A surface that mixes acidic side chains, an arginine and small nonpolar patches poses a chemical problem: a binder must cover the greasy parts while compensating polar groups for the water they lose. Here that surface belongs to a bacterial DUF433 domain-containing protein, and the binder is a helical minibinder of 74 residues.

Target sequence: MTIPRELQNILSSDPDVMGGAICFTDTRIPVDILLDNVAAGTDWDEFYDAYPDLTPEMVKPVLQWENRQARRAMGLELVH

Starting binder: MSEQKERILRQVAIQYFGHDEEILDRVMEVIREIVDRLSPREIALLLKEAFETAKTNEERYERFKELVREKLAQ

Structure prediction before any mutation:
């Protein structure tokens, strides 16, 4: 598993946490949890209520990275 | 409890119990009984405390039940 360089301050892998899954740093929350809830359309208030260790400051960079990958894959250029 | 809320709370429990389906099923039985009295945030914090204050999944499950009983007695 490889954590994108721009996300290495927000995501980490520790073999003692969730079997080494890529998690938000200092939490037991795999990044997959965010991605799955976005795909499911979970309300943001409900999401943050269930995961009190997560903040928008932690979540936003992951979503921005995901958006950049999708735009790149579809040939949609990023502004800036 | 809605299906979406149950799915979310099971995912929260996985943080602390892993994919131990037998324990997860028992944890969800407790959660279903109390979800009308404790918010998802309160449930998540009790699961976290059970994880931090016990070692094995069985001990954490028993600890979670104890913490729930204490919370409801307040």
């Amino acid at each position: 598993m490889t954590i994108p360089r721009e996300l290495q301050n927000i995501l980490s892998s520790d073999p003692d946490v969730m079997g080494g899954a890529i998690c938000f740093t200092d939490t037991r929350i795999p990044v997959d949890i965010l991605l799955d809830n976005v795909a499911a359309g979970t309300d943001w208030d409900e999401f943050y209520d269930a995961y009190p260790d997560l903040t928008p400051e932690m979540v936003k960079p992951v979503l921005q990275w995901e958006n950049r990958q999708a735009r790149r894959a579809m040939g949609l250029e990023l502004v800036h | 409890m809605s299906e979406q809320k149950e799915r979310i709370l099971r995912q929260v429990a996985i943080q602390y119990f892993g994919h131990d389906e037998e324990i997860l099923d028992r944890v969800m039985e407790v959660i279903r009984e109390i979800v009308d009295r404790l918010s998802p945030r309160e449930i998540a914090l009790l699961l976290k405390e059970a994880f931090e204050t016990a070692k094995t999944n069985e001990e954490r499950y028993e600890r979670f039940k104890e913490l729930v009983r204490e919370k409801l007695a307040q």

All structures and changes in binding described here come from computation, and none has been checked by experiment. Each candidate is compared with the baseline, the best design up to that point. Replacements are always in the binder, and target residues are marked as such.

## Position 45

What does Leu45Arg do in the third helix? The candidate underperforms in silico. Leucine rests against target Pro52, whereas arginine finds no lasting partner. Binder Gln4 gains packing on target Glu46, but the nonpolar proline ring probably suits leucine better than a flexible, charged chain.

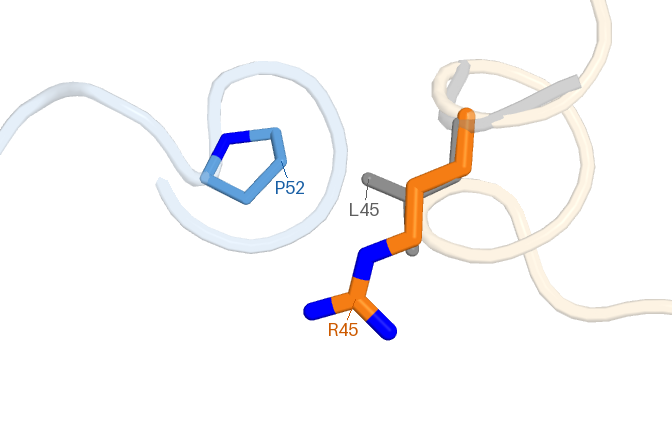
Leu45Arg near target Pro52, with the old side chain gray, the new one orange and target residues blue. Throughout, dashed lines are the polar contacts of just the one model drawn; the text goes by what most predictions agree on, which may be fewer bonds.

## Position 15

How does Gln15Arg fare in the first helix? Predicted binding is weaker. Glutamine makes a backbone hydrogen bond with target Arg28 and lies against target Tyr51. The candidate cannot be placed reliably, so repulsion between the arginines is only a plausible explanation.

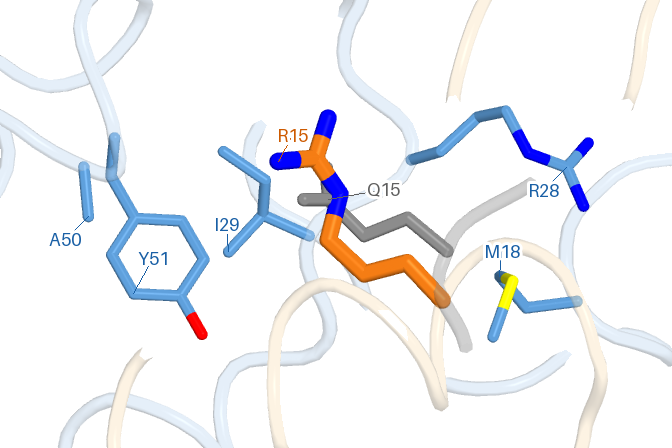
Gln15Arg with target Arg28, Ala50 and Tyr51.

## Positions 4 and 14

What follows from Gln4Asn with Ile14Thr? The pair is inferior by the score. In the baseline, Gln4 only grazes target Ala40 and Thr42, and Ile14 grazes target Met18. Such light contacts do not explain the result, and the new binding arrangement is uncertain.

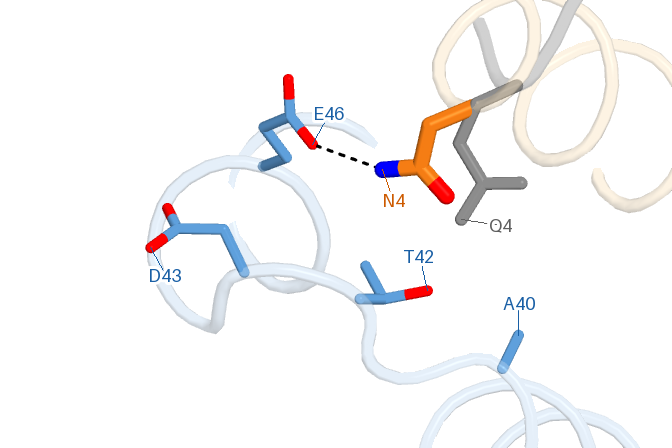
Gln4Asn with target Ala40, Thr42, Asp43 and Glu46.

## Positions 12 and 14

What happens when Val12Ile accompanies Ile14Val? Predicted binding is far weaker. Val12 sits against target Ala50 and Tyr51, where even an extra carbon may cause crowding. With no trustworthy model of the complex, and position 14 also changed, that remains an inference.

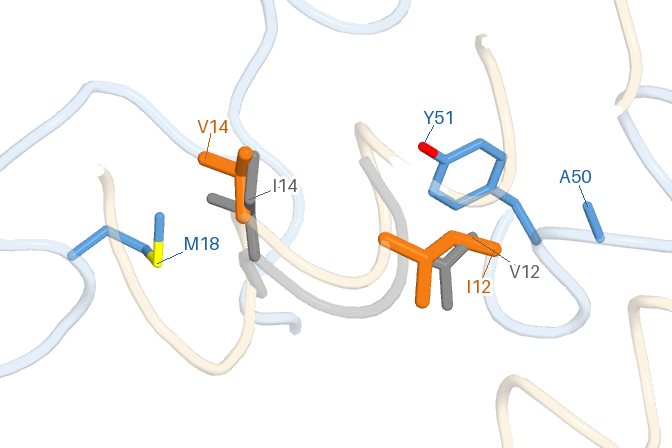
Val12Ile and Ile14Val with target Met18, Ala50 and Tyr51.

## Positions 39 and 44

How do Ser39Arg and Ala44Ser compare with the baseline? They outperform it in silico, and both carry forward. Loop residue 39, previously unengaged, forms a salt bridge with target Asp49. Ser44 keeps alanine's packing on target Pro52 and adds a hydrogen bond to the backbone of target Ala50. Either gain could offset binder Gln15 losing its packing on target Tyr51.

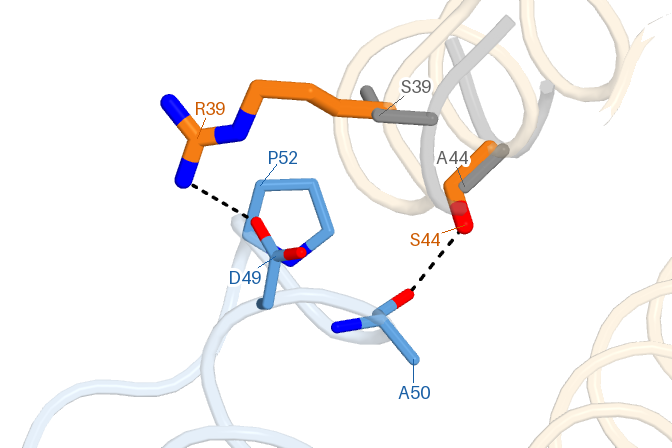
Ala44Ser and Ser39Arg with target Asp49, Ala50 and Pro52.

## Positions 45 and 48

What is the effect of Leu45Met with Lys48Tyr? This candidate underperforms in silico. Methionine fails to keep leucine's contact with target Pro52, suggesting that shape matters as well as greasiness. Uncharged tyrosine gives up lysine's salt bridge to target Asp53, and binder Ser44 also stops packing on the proline.

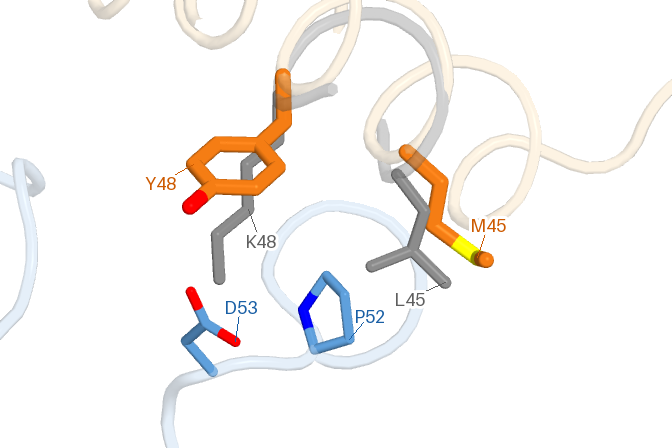
Leu45Met and Lys48Tyr with target Pro52 and Asp53.

## Position 16

Where does Tyr16Glu leave the design? It is inferior by the score. Glutamate trades tyrosine's packing on target Arg28 for a salt bridge, but binder Gln15 loses its backbone hydrogen bond to that arginine. Binder Ile8 also shifts from target Thr42 and Glu46 to target Phe47 and Tyr51. An aromatic face appears to serve better here than an opposite charge.

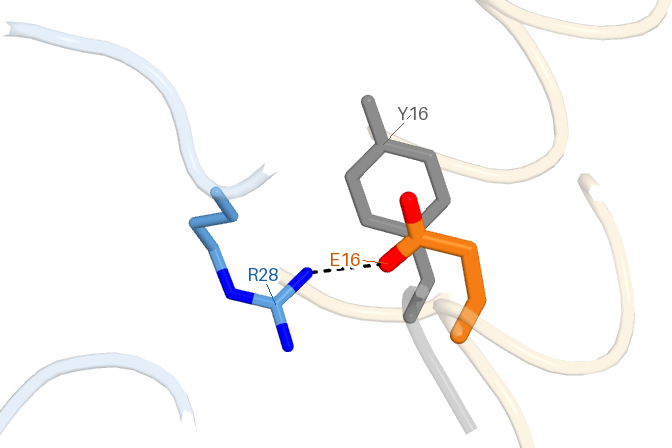
Tyr16Glu beside target Arg28.

## Positions 7 and 45

What comes of Arg7His plus Leu45Glu? The design falls far behind the baseline in silico. The shorter histidine drops arginine's hydrogen bonds to target Asn37 and Thr42, while glutamate only brushes target Pro52 and brings negative charge to an acidic region. Binder Gln15 regains target Tyr51, evidently without compensating.

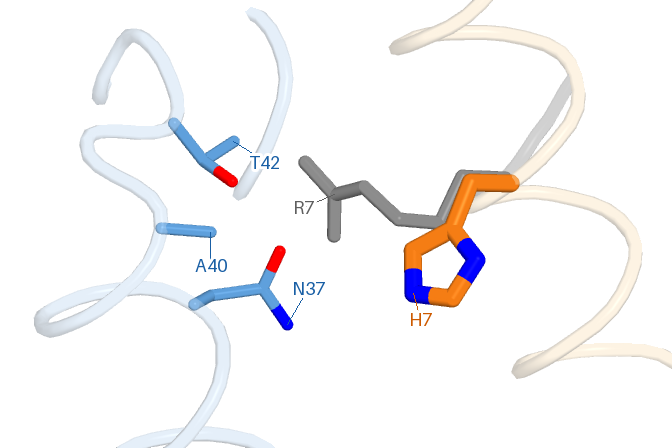
Arg7His with target Asn37, Ala40 and Thr42.

## Positions 48 and 51

How does the binder respond to Lys48His and Phe51Gln? Predicted binding weakens greatly. Histidine, shorter and mostly neutral, loses the salt bridge to target Asp53, and glutamine scarcely reaches target Arg28, which phenylalanine had covered. Binder Tyr16 and Leu45 also lose their packing, so the loosening extends beyond the replaced residues.

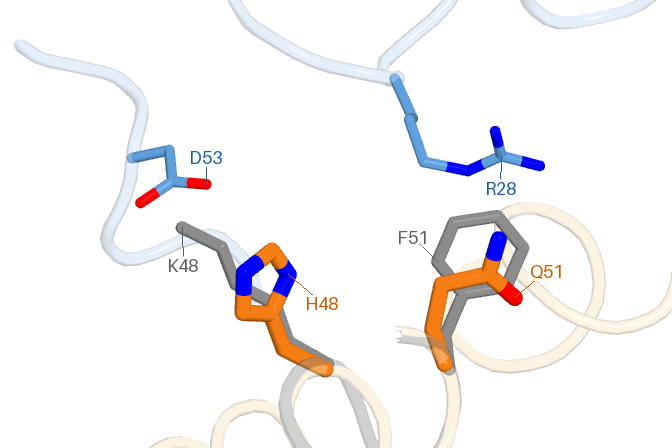
Phe51Gln and Lys48His with target Arg28 and Asp53.

## Positions 4 and 41

What do Gln4Arg and Arg41Lys bring? Together they are inferior by the score. In this baseline Gln4 packs on target Thr42 and Glu46 and hydrogen-bonds to the latter; arginine keeps only the threonine contact. Lys41 preserves packing and backbone bonding at target Asp49, but salt bridges to it from binder positions 39 and 41 disappear. Conserving charge does not necessarily conserve geometry.

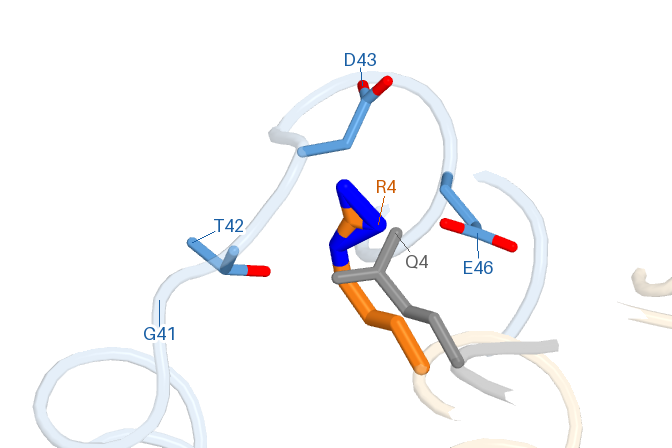
Gln4Arg with target Gly41, Thr42, Asp43 and Glu46.

## Positions 12 and 51

What results from Val12Trp with Phe51Gln? Predicted binding is much weaker, and the binder's placement is unreliable. Tryptophan may be too large for valine's place against target Ala50 and Tyr51. Glutamine also removes a ring from beside target Arg28, so neither replacement can be blamed alone.

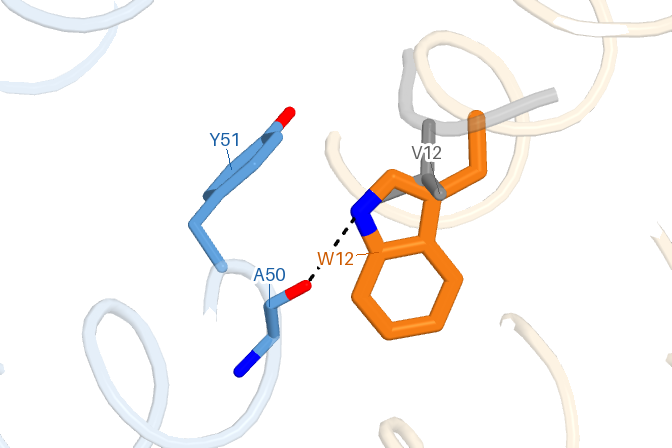
Val12Trp with target Ala50 and Tyr51.

## Positions 11 and 41

How does the combination of Gln11Ser and Arg41Asn perform? It underperforms in silico. Serine abandons glutamine's contacts with target Ile33 and Asn37 and hydrogen-bonds to target Tyr51. Asparagine hydrogen-bonds to target Asp49 but lacks arginine's salt bridge, packing and backbone pairing there. Binder Arg7 shifts toward target Ala40 and Gly41. The new contacts seem not to repay those lost.

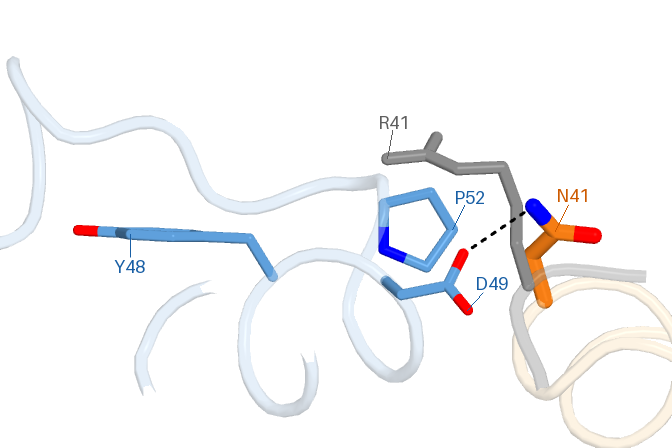
Arg41Asn with target Tyr48, Asp49 and Pro52.

## Positions 11 and 39

What about Gln11Asp together with Arg39Ser? The candidate is superior by the score and becomes the baseline, retaining Ser44. Aspartate still packs on target Ile33 but drops the hydrogen bond to target Asn37, and the restored serine gives up the salt bridge to target Asp49. Binder Arg7 loses its hydrogen bonds too. Meanwhile, binder Gln15 regains target Tyr51 and binder Arg41 adds a backbone hydrogen bond with target Asp49. Better seating is possible, but the contacts do not clearly explain the gain.

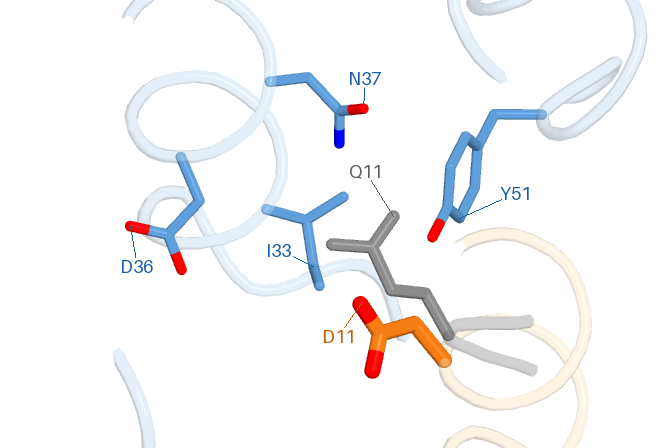
Gln11Asp with target Ile33, Asp36, Asn37 and Tyr51.

## Positions 41 and 48

What happens with Arg41Gln and Lys48Asp? The pair is far inferior by the score, and no dependable arrangement emerges. In the baseline, Arg41 engages target Asp49 and Pro52, and Lys48 pairs with target Asp53. Removing both positive charges and adding a negative one probably works against this acidic stretch.

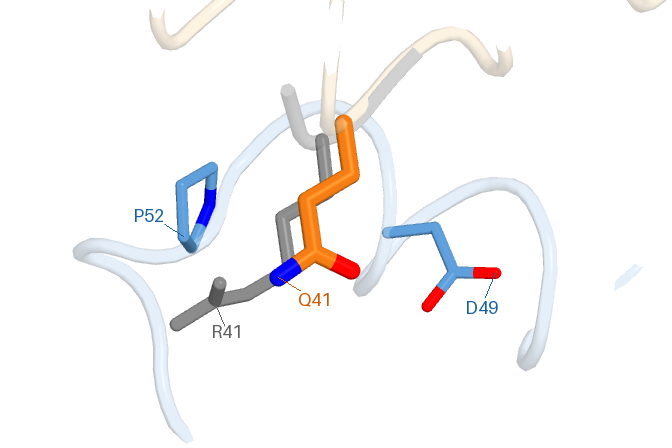
Arg41Gln with target Asp49 and Pro52.

## Position 40

What does Pro40Tyr do at the start of the third helix? Predicted binding is stronger, and the replacement carries forward. Proline packs only on target Asp49. Tyrosine spreads across target Glu46, Asp49 and Ala50, hydrogen-bonds to Glu46 and makes a backbone hydrogen bond with Asp49. Its broad ring and polar hydroxyl appear well matched to this mixed surface.

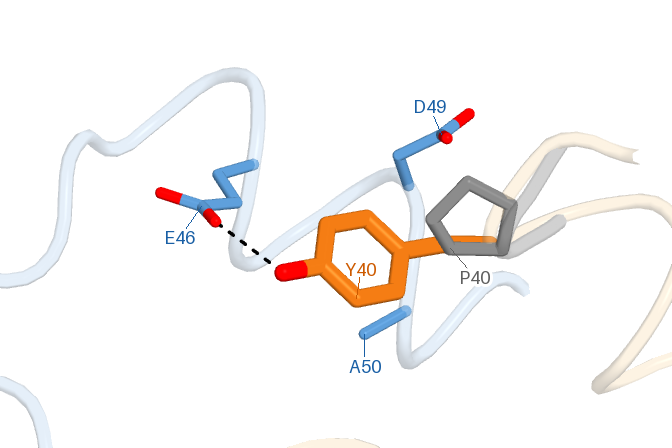
Pro40Tyr with target Glu46, Asp49 and Ala50.

## Positions 12 and 15

How do Val12Asp and Gln15Tyr fare? They underperform by a wide margin in silico, leaving the binder's position in doubt. Aspartate would put a charge against target Ala50 and Tyr51, and tyrosine may crowd glutamine's place between target Arg28 and Tyr51. Their contributions cannot be separated.

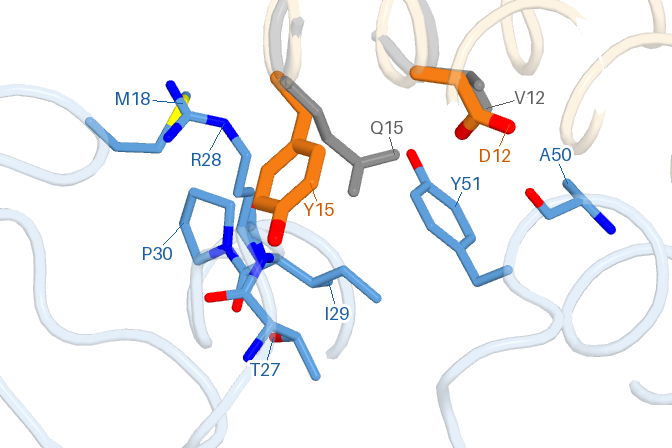
Gln15Tyr and Val12Asp, laid onto the earlier design's pose, with target Arg28, Ala50 and Tyr51.

## What the target wants

The best design overall carries Gln11Asp, Pro40Tyr and Ala44Ser. Its predicted binding is far stronger than the starting binder's, and its interface is modelled with confidence.

Final binder: MSEQKERILRDVAIQYFGHDEEILDRVMEVIREIVDRLSYREISLLLKEAFETAKTNEERYERFKELVREKLAQ

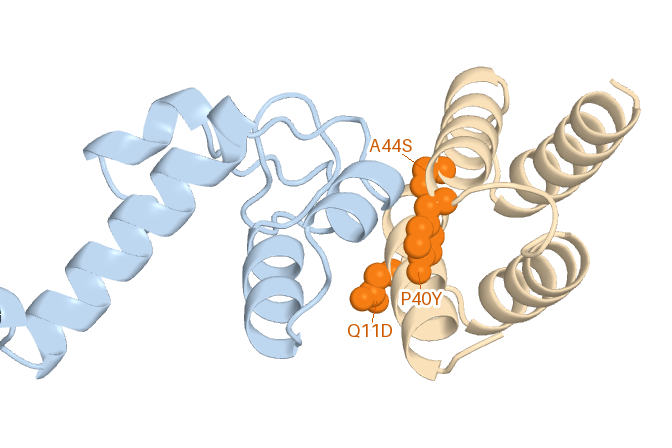
The final complex, with the target pale blue, the binder pale orange and side chains that differ from the start as orange spheres.

On the binder's first helix, the predictions favor compact, nonpolar Val12 against target Ala50 and Tyr51, and Gln15 between target Arg28 and Tyr51. Binder Gln4 hydrogen-bonds to target Glu46, and Asp11 rests on target Ile33. Target Arg28 is best served by the aromatic rings of binder Tyr16 and Phe51.

On the third helix, they favor Tyr40 across target Glu46, Asp49 and Ala50, with small, polar Ser44 reaching the target backbone and Leu45 covering target Pro52. Long, positive Arg41 and Lys48 suit target Asp49 and Asp53. Of the retained replacements, only Pro40Tyr is tested alone.

The predictions argue against bulk or charge at binder position 12, larger residues at 15, giving up leucine at 45, removing the aromatic rings and shortening the basic side chains of the third helix, although much of this evidence comes from paired replacements. They also discourage trading established packing and hydrogen bonds for a new salt bridge.